# Designing a minibinder for a heme-binding protein

The target is a heme-binding protein from a BD1-7 clade bacterium.

Target sequence: MDIINRPQIGYRSALALVDAALTTAEAMGIQICACVVDVSGRVVAQATMNNAPHIAEELCLRKARTALLGISSAQFAEAVGSTGSIAQSMLHVDLTLLGGGLPILVDSISVGAFAVGGATVDQDVECANRALAQLLSE

Starting binder sequence: RRYDRRSLKIEFFKDGDGNDVSFRATLYAVDDDDDEELLMEEVFPDTEDGALALIDLLLRGRDELARR

Co-folded model of the target and the binder:
Amino acid sequence: MDIINRPQIGYRSALALVDAALTTAEAMGIQICACVVDVSGRVVAQATMNNAPHIAEELCLRKARTALLGISSAQFAEAVGSTGSIAQSMLHVDLTLLGGGLPILVDSISVGAFAVGGATVDQDVECANRALAQLLSE
Amino acid sequence: RRYDRRSLKIEFFKDGDGNDVSFRATLYAVDDDDDEELLMEEVFPDTEDGALALIDLLLRGRDELARR
Repeated sequence: MDIINRPQIGYRSALALVDAALTTAEAMGIQICACVVDVSGRVVAQATMNNAPHIAEELCLRKARTALLGISSAQFAEAVGSTGSIAQSMLHVDLTLLGGGLPILVDSISVGAFAVGGATVDQDVECANRALAQLLSE
Repeated sequence: RRYDRRSLKIEFFKDGDGNDVSFRATLYAVDDDDDEELLMEEVFPDTEDGALALIDLLLRGRDELARR
């Protein structure tokens, strides 16, 4: 029997990260969805602020799943660009060319991904970076 | 332990009409001092199959660091 062992983010840390994102968003005066996925792309924790745009949840999920590739969704978007076959192909998969998704790395091991969605792309990226930095410093 | 980041660069190669025909994807590991170490570099056709191969390269690069 061939089996693998893969570290994944635990639900308590996922909940803490989502809470940090919502707290950061409140301090920034924005309304967002925050989402943590495991390495399989399944949601471990998610919360949506009361006035976040209705598309925030889907965008947040796509951003998090994009970051499972091991780079931020902003870096992926910058590298790929807005046109051509790569960009068009992203329409057919559960990925996005919008910043706001971050890989969750512990000692260079991907244990999941995290995203913020619902504000401007720059605000989503800032919120995500601050929340993740706060969690990792604890 | 420090959080290790990654960087991806894509360079497109064009034909005489300005159409992208292939791309080089270069994946780096980035440390806390922003020093970059080459992990993987491959050239793919600028097609749907090439885009799927790029996704595979990123996943392989992600898992390569996990073994170190």

All structures and binding outcomes here come from computer prediction rather than measurement.

## Arg6→Ser and Arg62→Thr

Predicted affinity after these changes is about the same, so the starting design remains the reference. Binder Arg6 gives up a backbone hydrogen bond to target Gln75, and binder Arg62 gives up one to target Leu68, along with close packing. Removing Arg62's positive charge from beside the target's own Arg6 may offset these losses.

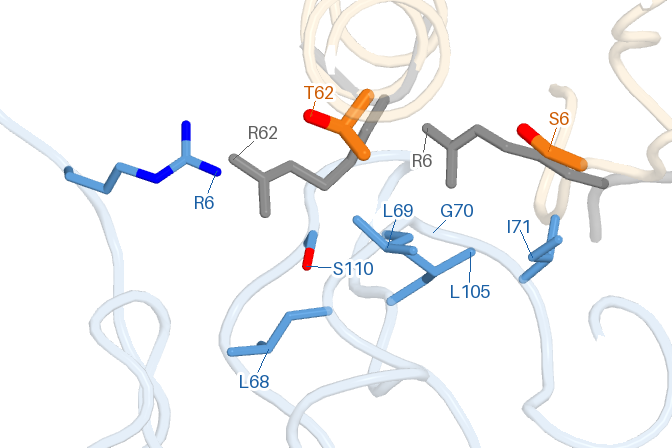
Arg6→Ser and Arg62→Thr near target Arg6 and Leu68 to Ile71, with old side chains gray, new ones orange and target residues blue. Only one of the repeated predictions is pictured each time, with dashes for its possible hydrogen bonds; a bond that most other predictions lack is treated as absent in the text.

## Ile10→Val and Glu48→Arg

If these changes go ahead, the reference is predicted to remain the better binder. Ile10, on the binder's first strand, touches target Ala79 and Val80, whereas the shorter valine reaches only Ala79. Binder residue 48 grazes the target with either charge, so lost hydrophobic contact is a plausible cause.

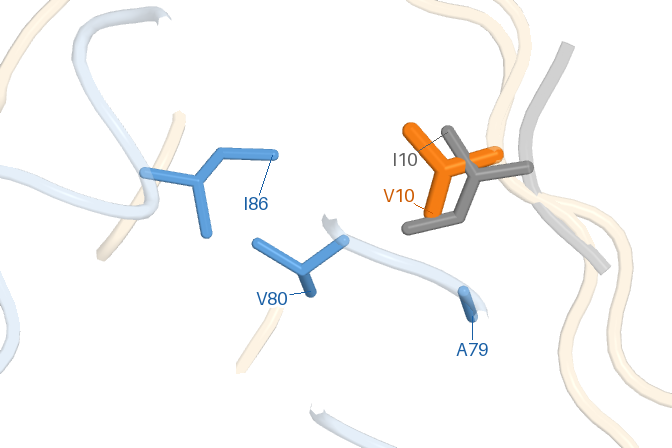
Ile10→Val beside target Ala79, Val80 and Ile86.

## Phe23→Trp and Ile55→Glu

This variant should bind far less avidly than the reference, and the model cannot place it reliably. In the reference, binder Phe23 rests on target Ile86 and binder Ile55 on target Leu95. Tryptophan may crowd the first site, and glutamate would bring charge into the greasy second one.

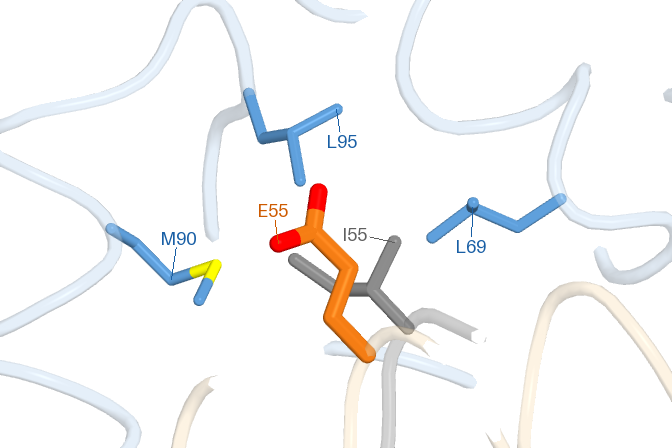
Ile55→Glu, laid onto the earlier design's pose, near target Leu69, Met90 and Leu95.

## Leu65→Phe

This change leaves the modelled complex about as stable as before, and is not kept. Leu65, on the binder's helix, only brushes target Ser108, and phenylalanine finds no lasting partner. There seems to be little at stake here.

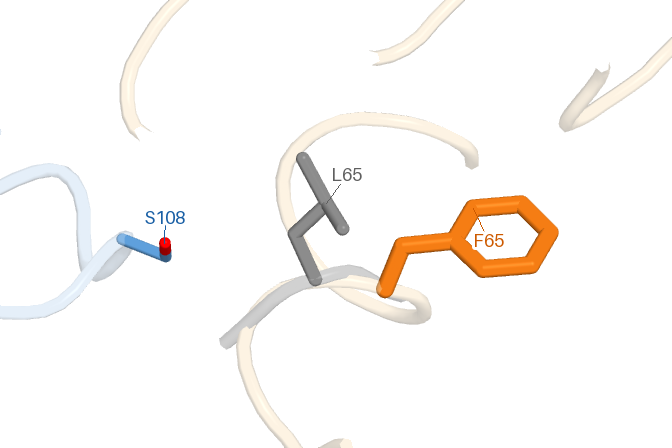
Leu65→Phe near target Ser108.

## Leu54→Phe

My read of the prediction is a loss in affinity. Both side chains contact target Ile86, but binder Phe12 now loses its hold on that residue. The larger ring may displace its neighbors, and new hydrogen bonds to target Ser85 apparently do not compensate.

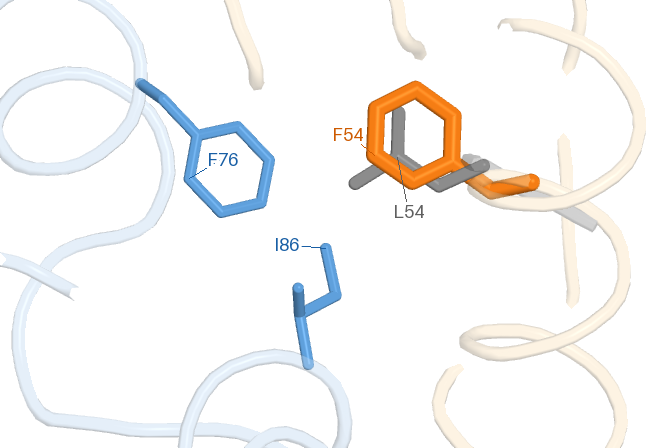
Leu54→Phe beside target Phe76 and Ile86.

## Arg1→Asn and Leu65→Thr

Computed affinity is essentially unchanged, and the reference stays. The binder's first residue loses its salt bridge to target Asp107, while Thr65 skims target Ser108 as leucine does. Salt bridges on flexible ends often contribute little, which may be the case here.

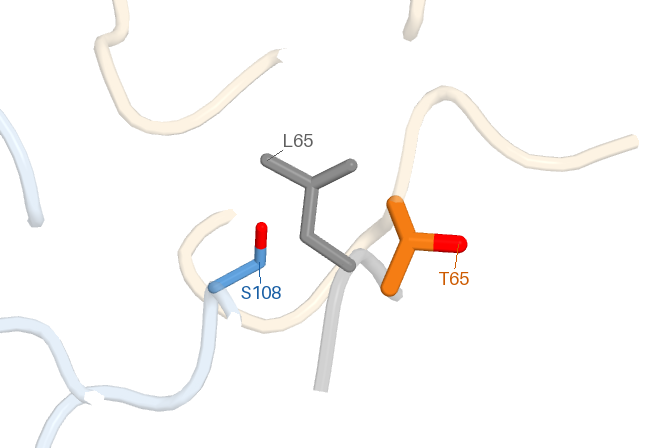
Leu65→Thr near target Ser108.

## Asp20→Pro

With this change, the binder is predicted to outperform the reference, and it becomes the new one. Asp20, in a binder loop, has no steady partner, but proline settles against target Gly84. Binder Phe12 and Asp46 also gain contact with that target loop. Proline probably helps by stiffening the binder while covering the exposed glycine.

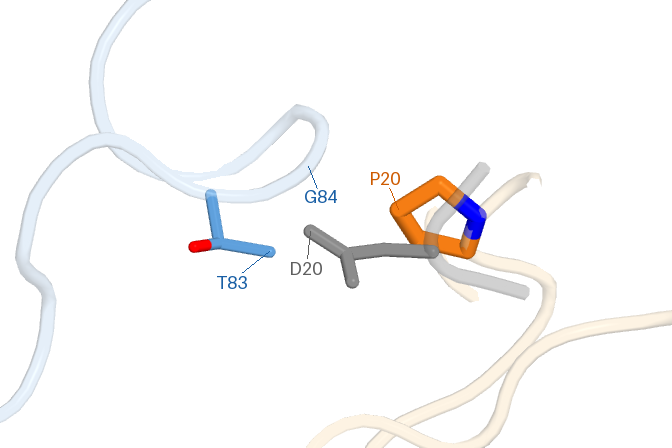
Asp20→Pro beside target Thr83 and Gly84.

## Glu48→Leu and Leu65→Phe

This variant should bind more avidly than the reference, and both changes carry forward. Glu48, early in the binder's helix, hardly meets target Ser89 and His92, whereas leucine fits against both. Phe65 again has no steady contact and made little difference alone, so leucine is the likelier source of the gain.

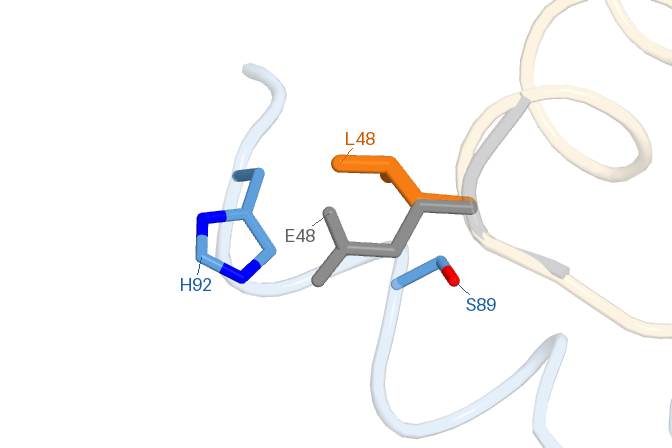
Glu48→Leu beside target Ser89 and His92.

## Arg6→Pro and Leu8→His

This pair severely destabilizes the predicted complex, leaving no dependable binding arrangement. In the reference, binder Arg6 makes a backbone hydrogen bond to target Gln75, and binder Leu8 lies against target Ile71 and Ala79. Proline could distort the strand, and histidine is a polar substitute in a nonpolar site.

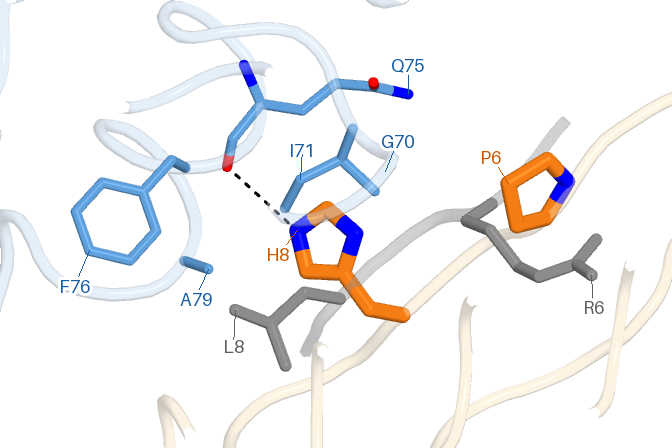
Arg6→Pro and Leu8→His near target Ile71, Gln75 and Ala79.

## Asp46→Tyr and Ala66→Lys

The prediction points to a large loss in affinity, with no trustworthy placement on the target. Binder Asp46 normally sits against target Gly84 and hydrogen bonds to Ser85, while binder Ala66 touches target Ile109. Both replacements are much bigger, and either could obstruct a close fit.

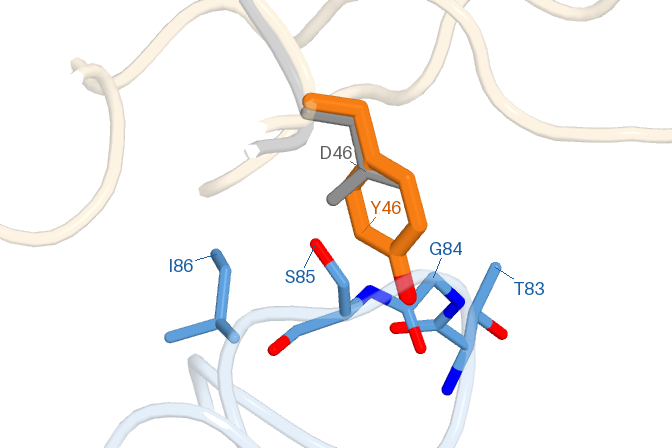
Asp46→Tyr, laid onto the earlier design's pose, near target Thr83 to Ile86.

## Tyr3→Val and Leu8→Thr

Predicted affinity falls sharply after these changes. Binder Val3 gains a backbone hydrogen bond to target Ser108, which tyrosine only grazes. However, binder Thr8 keeps target Ile71 and loses Ala79. Together with the histidine variant, this suggests that position 8 needs a sizeable hydrophobic side chain, although neither change is tested alone.

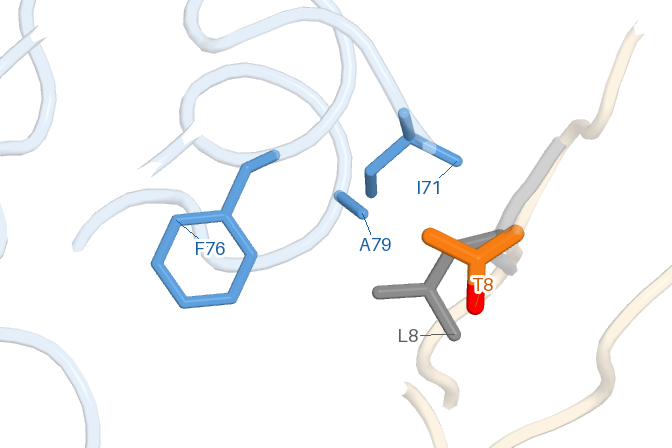
Leu8→Thr near target Ile71, Phe76 and Ala79.

## Asp4→Thr and Arg6→Met

With these changes, the reference is outperformed in the prediction, and the variant replaces it. Binder residue 4 loses its hydrogen bond to target Ser108, though binder Tyr3 and Phe65 now engage that serine. Met6 keeps the backbone bond to target Gln75 and lies along Gly70 and Ile71. An uncharged, flexible chain plausibly suits this surface, but threonine may share the credit.

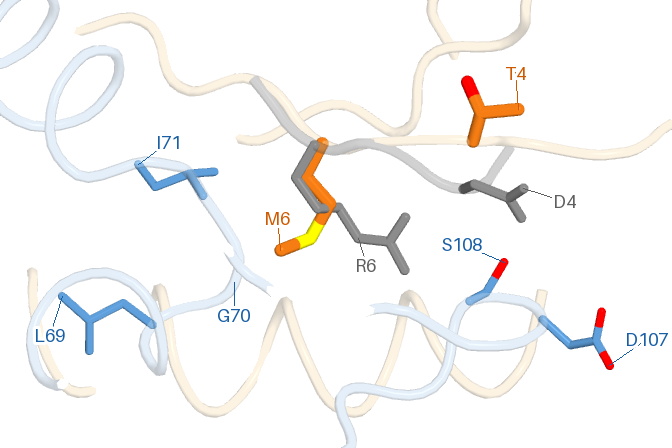
Asp4→Thr and Arg6→Met near target Gly70, Ile71 and Ser108.

## Ser7→Glu

The binder with Glu7 should bind less avidly than the reference. Glutamate leans on target Gln75, which serine scarcely reaches, and the backbone hydrogen bond to Gln75 shifts from binder Met6 to Leu8. These contacts do not clearly explain the loss.

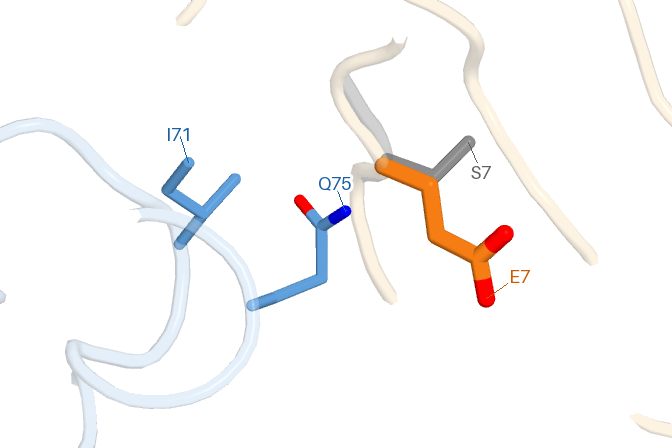
Ser7→Glu beside target Ile71 and Gln75.

## Ser7→Glu, Ala51→Leu and Leu57→Phe

This combination stabilizes the modelled complex and becomes the reference. On the binder's helix, Ala51 touches only target Ile86, whereas leucine also reaches Ser89, Met90 and Val93. Binder Glu7 again meets target Gln75, and binder residue 57 has no steady target contact in either form. Since Glu7 alone is unfavorable, Leu51 filling a largely hydrophobic hollow is the likeliest explanation, though Phe57 could help indirectly.

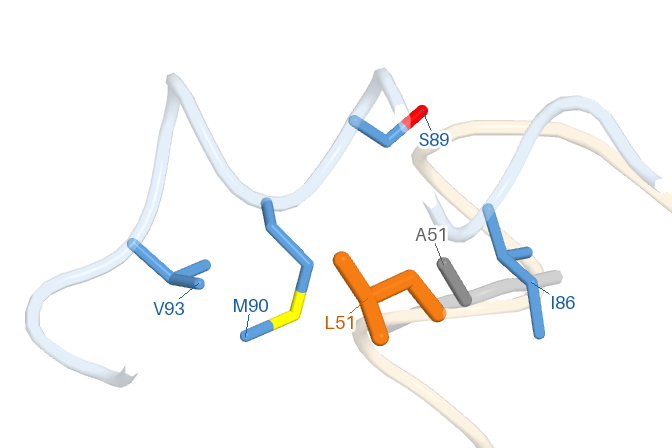
Ala51→Leu among target Ile86, Ser89, Met90 and Val93.

## Asn19→Glu and Glu42→Asp

I read this prediction as no real difference in affinity, so the reference stands. Neither binder position holds a contact with the target before or after, which probably explains the tolerance.

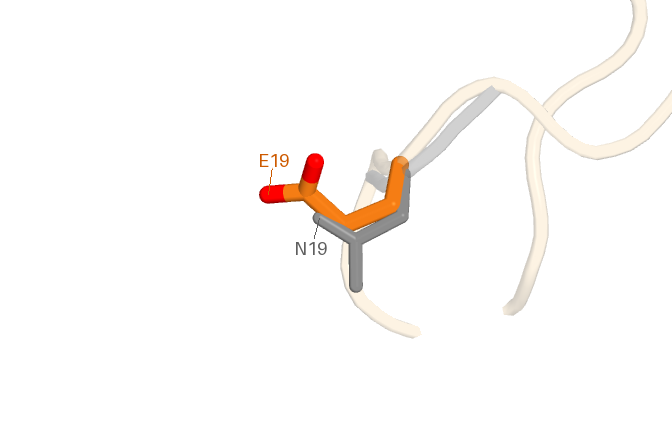
Asn19→Glu, with no target residue close enough to draw.

## Asp46→Gly and Arg62→Gln

Computed affinity is greatly reduced, and the binder's position becomes uncertain. Glycine removes the side chain with which binder Asp46 bonds to the backbone of target Ser85 and Ile86. Glutamine may also miss binder Arg62's bond to target Leu68. Threonine at 62 was tolerated in an earlier pair, so suspicion falls mainly on losing Asp46.

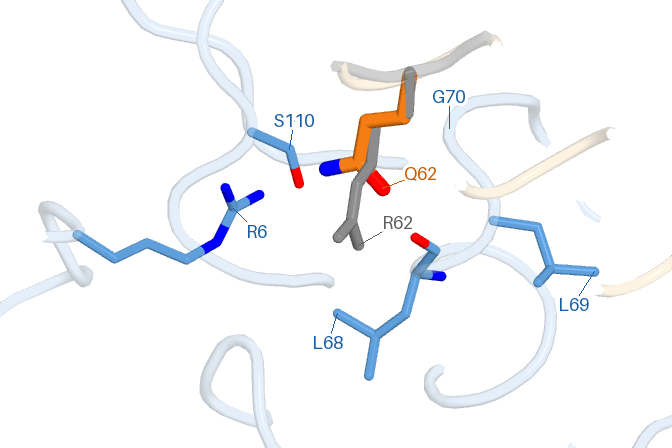
Arg62→Gln, laid onto the earlier design's pose, near target Arg6, Leu68 and Ser110.

## Phe12→His and Leu48→Gln

If these changes go ahead, the reference is expected to be by far the better binder. Binder Phe12 covers target Thr83, Gly84 and Ile86, while histidine makes only glancing contact, and binder Pro20 loses target Thr83. Gln48 still meets target Ser89 and His92. The smaller, more polar ring at 12 looks the likelier problem.

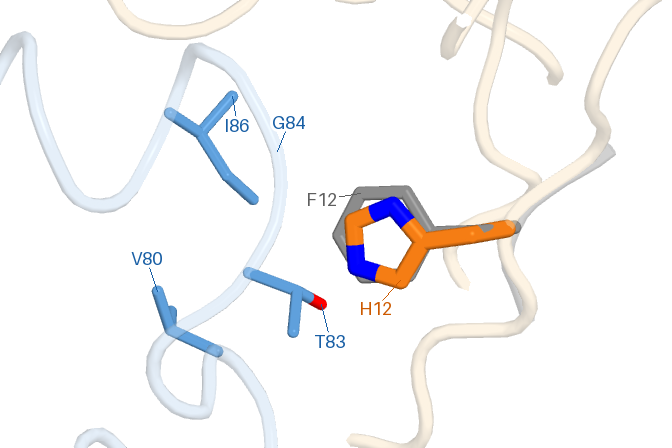
Phe12→His near target Val80, Thr83, Gly84 and Ile86.

## Phe12→Asn, Ile55→Leu and Leu58→Ala

This variant should bind much less avidly than the reference. Binder Asn12 loses phenylalanine's contacts altogether. Binder Leu58 spans target Leu69, Ile71 and Phe76, but alanine retains only Leu69. Binder Leu55 adds target Leu69 and Phe76 to its contact with Leu95, apparently too little to make up for the shrunken side chains.

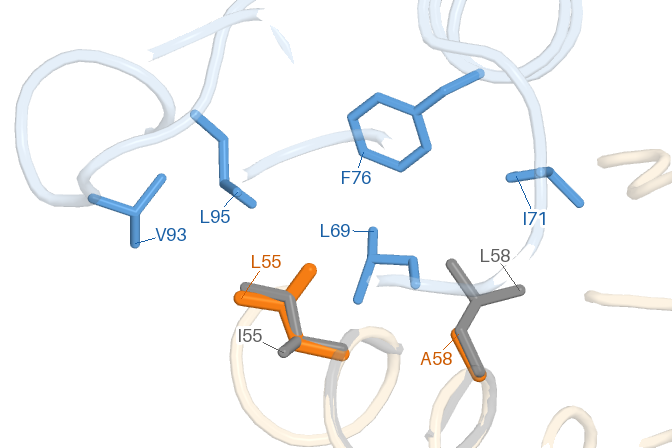
Ile55→Leu and Leu58→Ala near target Leu69, Ile71, Phe76 and Leu95.

## Leu58→Ala and Asp63→Ile

These changes strongly destabilize the predicted complex, and the reference is retained. Binder Ala58 again loses target Ile71 and Phe76, probably leaving a cavity. Binder Ile63 cannot form aspartate's salt bridge with target Arg6 and finds no other partner. Either loss could be costly.

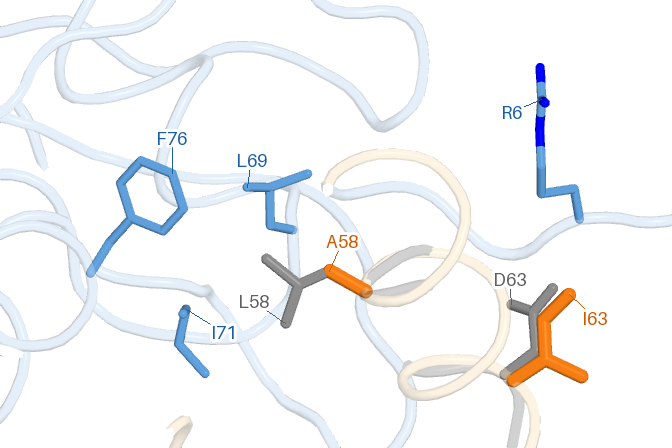
Leu58→Ala and Asp63→Ile near target Arg6, Leu69, Ile71 and Phe76.

## What this target wants from a binder

The best design carries Asp4→Thr, Arg6→Met, Ser7→Glu, Asp20→Pro, Glu48→Leu, Ala51→Leu, Leu57→Phe and Leu65→Phe. It is predicted to bind far better than the starting design, with a confidently modelled interface.

Final binder sequence: RRYTRMELKIEFFKDGDGNPVSFRATLYAVDDDDDEELLMEEVFPDTLDGLLALIDFLLRGRDEFARR

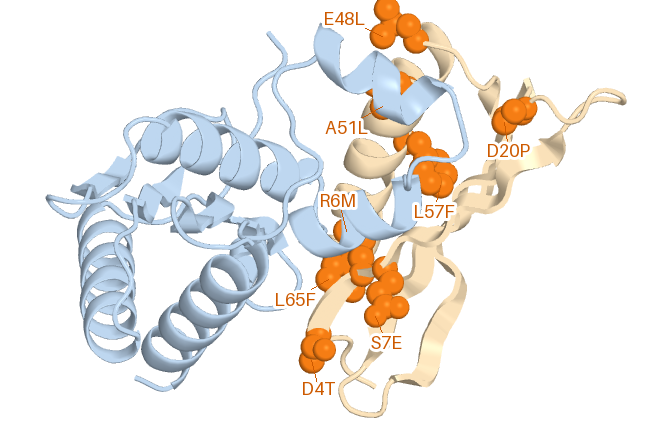
The final complex, with the target pale blue, the binder pale orange and side chains that differ from the start as orange spheres.

The predictions favor broad, well-fitted hydrophobic contact. On the binder's strands, Leu8 and Ile10 cover target Ile71, Ala79 and Val80, while Phe12 and Phe23 meet target Ile86. On its helix, Ile55, Leu58 and Leu59 cover target Leu69, Ile71, Phe76 and Leu95. The favored designs extend this surface with Pro20 at target Gly84, leucines at 48 and 51 around target Ser89, and Met6 at target Gly70. Only proline's benefit is shown in isolation.

The favored designs also keep binder Asp46 against the backbone of target Ser85 and Ile86, and binder Asp63 opposite target Arg6. Binder positions 1, 19, 42 and 65 appear tolerant.

The predictions disfavor variants with smaller or more polar residues at binder positions 8, 10, 12 and 58, charge at 55, or extra bulk at 23, 54 and 66. Most of this evidence comes from combined changes, so it is firmest where losses recur, at positions 8, 12, 46 and 58.